Researcher: The target is a DUF4369 domain-containing protein from Sphingobacterium: MKKIATSIFLVLSCLGTVSAQGQRFQLTIKGKQFPAKSKAFVRYIVDRKLTIDSINFGSNDVIYKGEIMEPTQVMLFYSKDGASFWNRKGGPMERLTFYVDPMEPNTQITVQCPFESSLVKGGKLQVAYKQYQDYLNSYEKKLMVQQSKRADLYQ

The starting minibinder is: DDEREEREALRRLLRVILRFLAREARSKGNVEAFRQAREALRELASGSGSSFEAIFERIAEIRERLRQ

Structure prediction before any mutation:
Amino acid sequence: MKKIATSIFLVLSCLGTVSAQGQRFQLTIKGKQFPAKSKAFVRYIVDRKLTIDSINFGSNDVIYKGEIMEPTQVMLFYSKDGASFWNRKGGPMERLTFYVDPMEPNTQITVQCPFESSLVKGGKLQVAYKQYQDYLNSYEKKLMVQQSKRADLYQ
Amino acid sequence: DDEREEREALRRLLRVILRFLAREARSKGNVEAFRQAREALRELASGSGSSFEAIFERIAEIRERLRQ
């Protein structure tokens, strides 16, 4: 009787523990030839802990695997000369901001020039981010067209 | 339906963005940006009738304030 009860107890404890751990996500970074020295740095925050990992670019697609516990912002920084994330004299690095949902953990990035124009294919959270960006860009374009029309009229 | 899923995905996104802005504001000691981000989070959670476009514009204002 006691041996059976102990076994049930252990199984229940294990189930609770597994549900509390971080979930994996993956970035597949695709690009054509990168400078041999170049690096990327992936930056995100999990449970109030900042994570910054380096990625060395090669001749092939690069796969980065990380862990997150909730939908989160991820930044990818590009260092053309391979300088360290923490020790840079040349000013700000080019960066790409995107959003990862652990429920849809796979993100594909096609690197372009400038780096901030890189294409990001992800889950529904990233699709929503694209919609948000498109709204802001369209709103700004409407303002620019109106300003140009007024300038033309005054000339 | 598909429109409901799109609205929920957008709501989840805006929550993530605002949480990150609040964290940045606190880190920089920007009290007003922090207050604005927290207020937008409360409105988003309550479903108080603020349109997504209104929240988009608040986010733009918070980001501009944090650049200064």

Where do they meet?

Modeller: Binder helices 1 and 3 lie against a helical stretch of the target that includes K124, L125, A128, Y129, Y132 and Y135. Helix 1 also reaches the target's strand residue Y99 and loop residues P71 and D101. All structures and binding changes here come from a model's assessment of each interface, not from measurement.

Researcher: Take E5Y, L13S and I17M, all in helix 1. E5 grazes the target's K124, L13 nestles among Y99, L125, A128 and Y129, and I17 meets Y99 and Y132. Is predicted binding unaffected?

Modeller: No, it drops sharply, with no reliable placement of the binder. Small, polar serine probably leaves L13's hydrophobic pocket unfilled, though the mutations aren't tested separately.

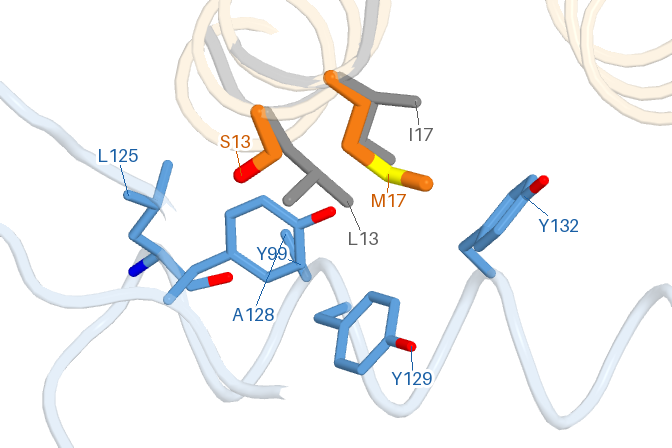
L13S and I17M, overlaid on the earlier pose, near Y99, L125, A128, Y129 and Y132, with old side chains gray, new ones orange and target residues blue. The close-ups each come from a single predicted structure, whose polar contacts are dashed; the text counts only contacts that most of the models share.

Researcher: R26, in helix 1, has no lasting target contact. Would you expect R26L to loosen the hold?

Modeller: No, the predicted hold tightens, making this the template, the best design so far and the basis for further mutations. L26 makes no lasting contact either, so the effect seems indirect. Helix 1 gains packing against the target's K124 and L125 while losing some against Y99 and Q73.

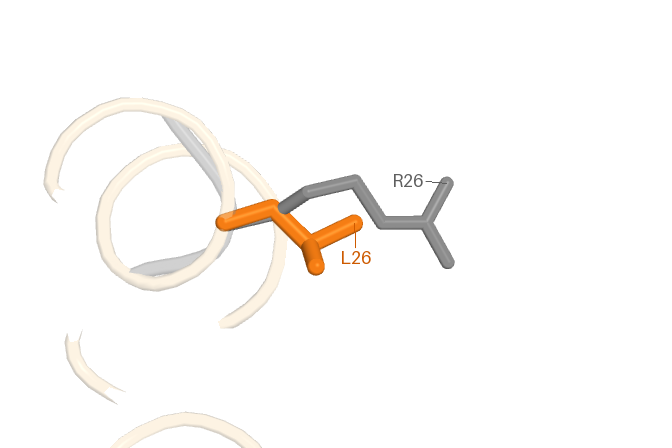
R26L, with the old binder overlaid on the new pose and no target residue close enough to draw.

Researcher: R12 forms a salt bridge with the target's D101 and touches M103, I17 rests on Y132, and E53 in helix 3 skims Y135. With R12L, I17G and E53Y, does the binder hold on differently?

Modeller: Yes, the predicted hold is far weaker, and no dependable pose emerges. Leucine cannot form the salt bridge, and glycine removes packing and tends to destabilize helices. Either could contribute.

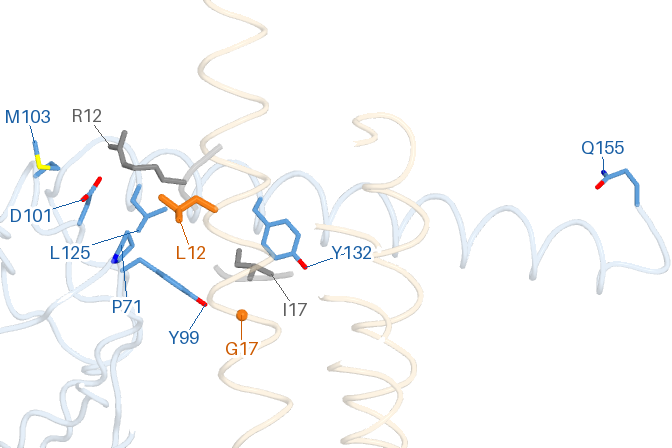
R12L and I17G, with the target's Y99, D101, M103 and Y132.

Researcher: Your verdict on E53K alone, reversing the charge that skims the target's Y135: help, hindrance or neither?

Modeller: A large predicted hindrance. K53 lies against Y135, and contacts shift elsewhere: the binder gains some with Y132 and Y135 but loses some with K124, L125 and L136. These shifts don't clearly explain the drop.

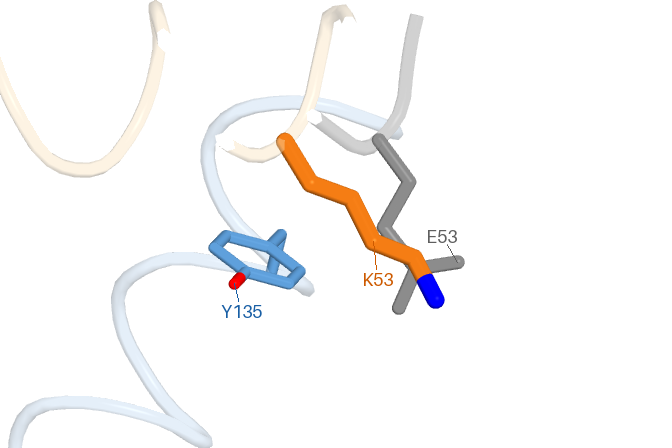
E53K beside the target's Y135.

Researcher: I17 leans on the target's Y132, while E53 and E61 in helix 3 only brush Y135 and Y139, respectively. How would you classify binding with I17Q, E53F and E61I?

Modeller: Greatly decreased, in the prediction, with no trustworthy pose. Polar glutamine may suit the tyrosine ring poorly, but the other mutations could also be responsible.

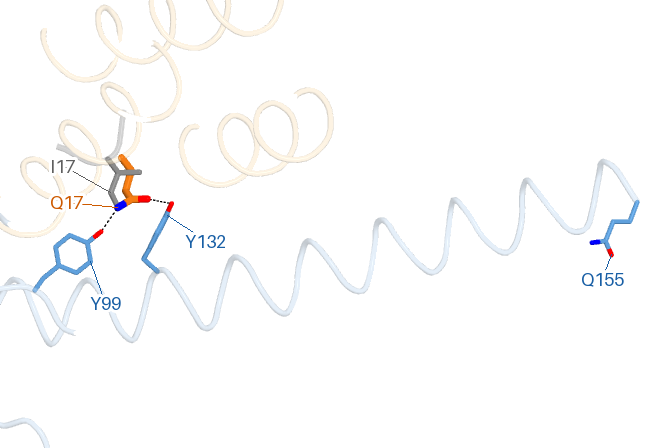
I17Q near the target's Y99 and Y132.

Researcher: A9 sits against the target's K124 and L125. In helix 3, I59 touches Y132 and R63 touches L136. Would A9V, I59V and R63S leave binding unaffected?

Modeller: No, predicted binding falls steeply and the pose is uncertain. Valine may crowd the close approach at position 9, while the shorter V59 and S63 may fall short of their partners.

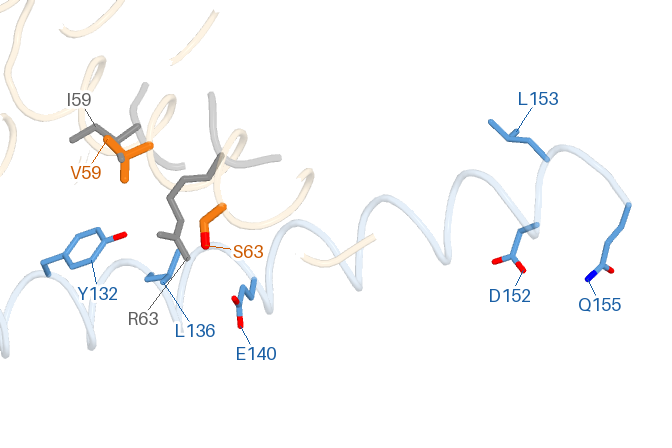
R63S and I59V, with the target's Y132, L136 and E140.

Researcher: E5 now has a salt bridge to the target's K124. E57, in helix 3, grazes Y135 and Y139, and E61 grazes Y139. Would you expect E5Y, E57I and E61V to loosen the hold?

Modeller: Yes, the predicted hold loosens greatly, leaving no convincing pose. Tyrosine cannot replace the salt bridge, and isoleucine and valine favor helices less than glutamate does, but the cause is unresolved.

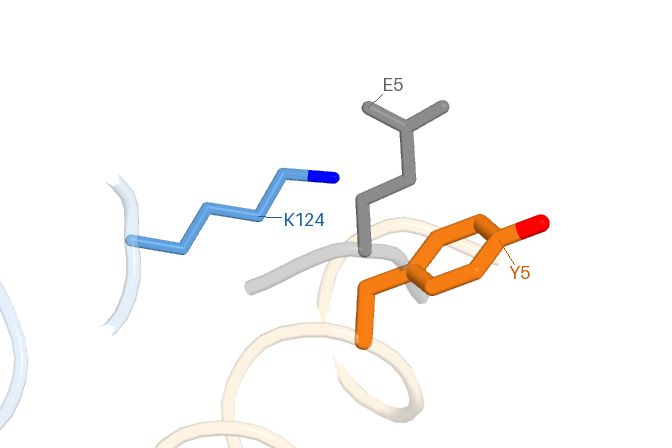
E5Y beside the target's K124.

Researcher: F56, in helix 3, lies against the target's Y132 and Y135. Does F56I change the hold?

Modeller: Yes, it is predicted to hold better and becomes the template. I56 keeps both tyrosines and adds L136. The binder's L13 and L14 gain Y132 and V16 regains Y99, although some packing on K124, L125 and M103 goes. A slimmer aliphatic side chain may let both helices settle around Y132.

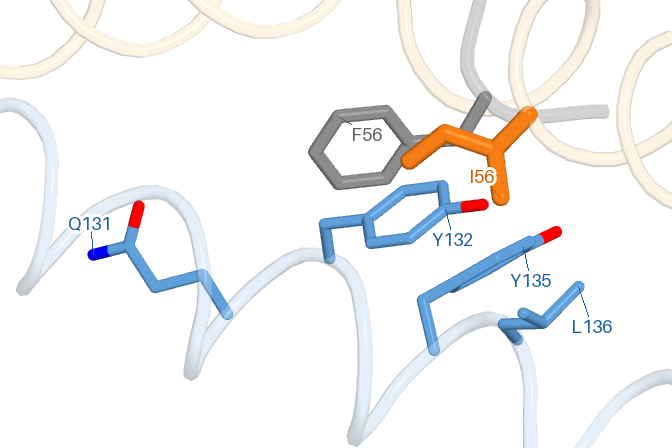
F56I among the target's Q131, Y132, Y135 and L136.

Researcher: V16 contacts the target's P71, T72 and Y99, I17 contacts Y99 and Y132, and E61 brushes Y139. Your verdict on V16F, I17L and E61M?

Modeller: A severe predicted hindrance, with no reliable pose. Phenylalanine may be too bulky for valine's niche. I17 changes too, as in several failed designs, but never alone, so its share is unknown.

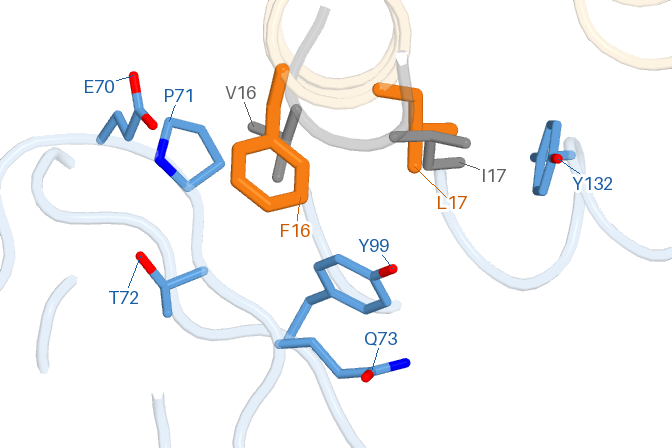
V16F and I17L, with the target's P71, T72, Y99 and Y132.

Researcher: E57 now hydrogen-bonds to the target's Y135 and lies along both Y135 and Y139. Classify the effect of E57Y.

Modeller: Predicted binding is greatly decreased. Y57 keeps Y139 but loses Y135 altogether. A flexible polar side chain can apparently reach that tyrosine where a rigid ring cannot.

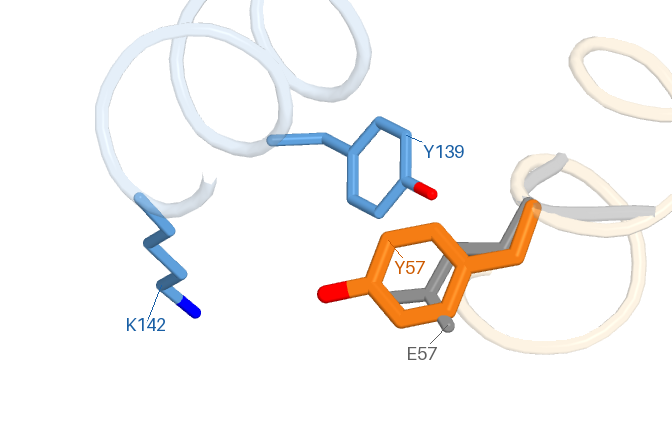
E57Y near the target's Y139 and K142, with the old binder overlaid on the new pose.

Researcher: In helix 1, L10 touches the target's A128 and F20 touches Q73. E64, in helix 3, has no lasting partner. Is it true that L10M, F20E and E64R leave binding unaffected?

Modeller: No, predicted binding rises, and this becomes the template. M10 stays on A128, E20 hydrogen-bonds to Y99, and R64 just reaches Y139 and L143. Glutamate suits a tyrosine hydroxyl, which may help, but the gain belongs to the mutations together.

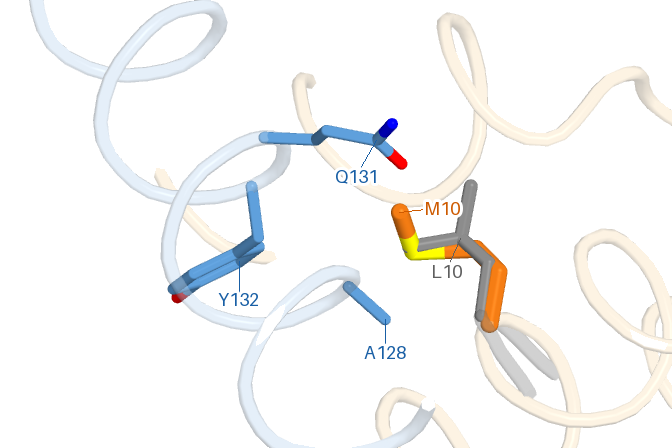
L10M near the target's A128, Q131 and Y132.

Researcher: I56 fits against the target's Y132, Y135 and L136. Would you expect I56M to loosen the hold?

Modeller: No, the predicted hold is about the same, so the template stays. M56 keeps the tyrosines but loses L136, suggesting that aliphatic packing on the rings matters more.

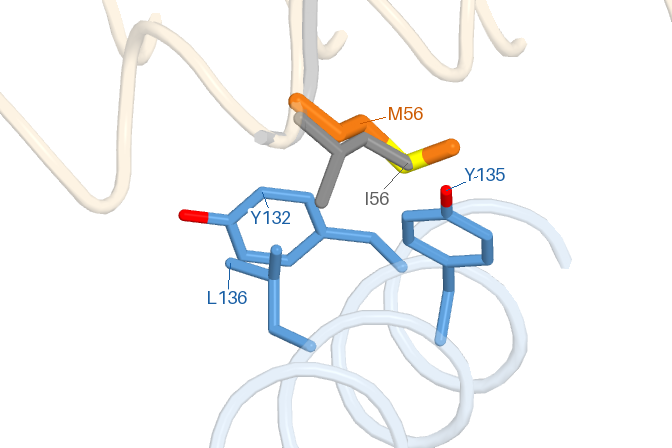
I56M with the target's Y132, Y135 and L136.

Researcher: E53 now rests against the target's Y135. Does E53K change the hold on this template?

Modeller: Not really; the prediction is much as before, and we keep E53. K53 also rests on Y135, probably through its carbon chain. The same mutation was very costly earlier, so its effect appears to depend on the surrounding design.

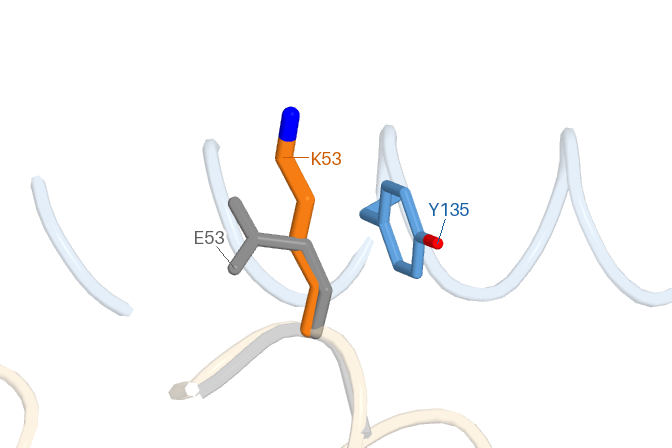
E53K next to the target's Y135.

Researcher: Is E57R, at the hydrogen bond to the target's Y135 and the packing on Y135 and Y139, a help, a hindrance or neither?

Modeller: Neither, by prediction, and E57 stays. Arginine preserves those contacts, so reach and hydrogen bonding seem more important than the sign of the charge.

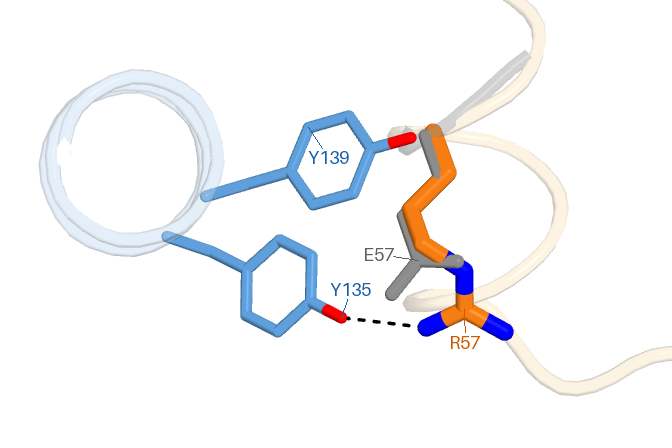
E57R with the target's Y135 and Y139.

Researcher: R19, in helix 1, forms a salt bridge with the target's loop residue E70. How do you classify R19K?

Modeller: Predicted binding is essentially unchanged, and R19 stays. Lysine keeps the bridge, so either positive side chain seems adequate.

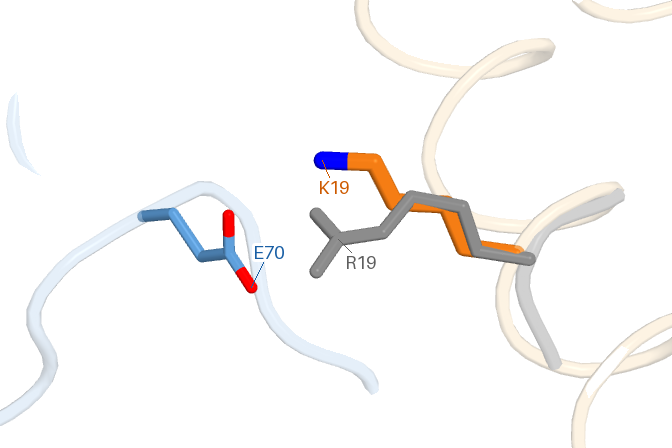
R19K beside the target's E70.

Researcher: L13 is enclosed by the target's Y99, L125, A128, Y129 and Y132. Would L13F leave binding unaffected?

Modeller: Yes, essentially, in the prediction, and the template stands. F13 keeps the same partners, though the binder's I17 loses Y132. The pocket seems to accept a larger hydrophobic group without rewarding it.

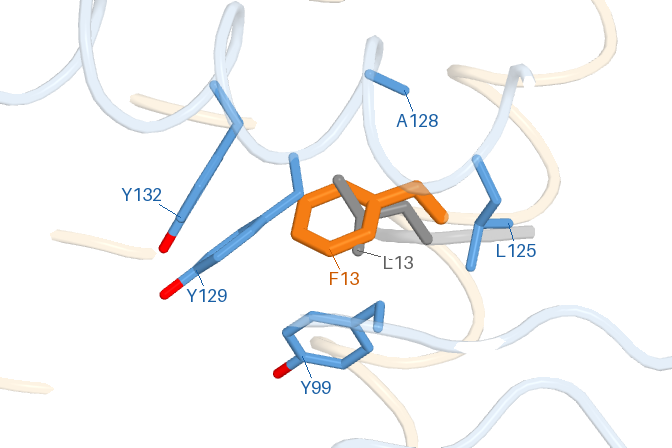
L13F among the target's Y99, L125, A128, Y129 and Y132.

Researcher: Which design is best overall?

Modeller: The one carrying L10M, F20E, R26L, F56I and E64R, with a confidently modelled interface and far better predicted binding than the start: DDEREEREAMRRLLRVILRELAREALSKGNVEAFRQAREALRELASGSGSSFEAIIERIAEIRRRLRQ

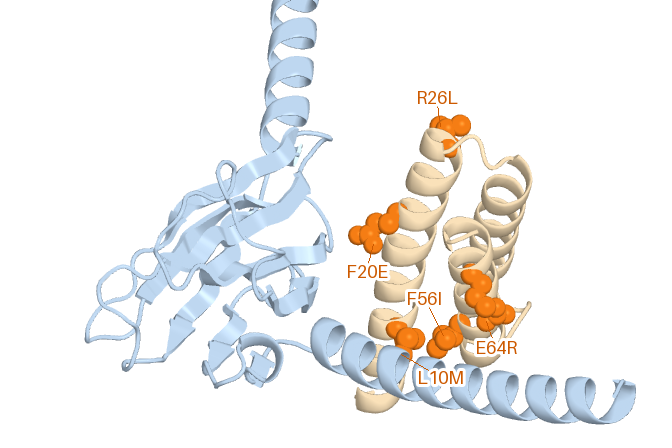
The final complex, with the target pale blue, the binder pale orange and the side chains that differ from the start as orange spheres.

Researcher: What does this target want from a binder?

Modeller: The predictions favor a hydrophobic center: leucine or phenylalanine at binder position 13, isoleucine or methionine at 56, and L14, I17 and I59 around the target's Y132. At the edges, they favor a long polar residue at 57 that hydrogen-bonds to Y135, and arginine or lysine at 19 facing E70. The best design also pairs its E5, R12 and E20 with the target's K124, D101 and Y99, respectively, and carries L26, which seems to help indirectly.

They disfavor tyrosine at 57 and, depending on the template, lysine at 53. Serine at 13, more bulk at 9 or 16, and replacements for E5, R12 or I17 also warrant caution, though those appear only in combined mutations.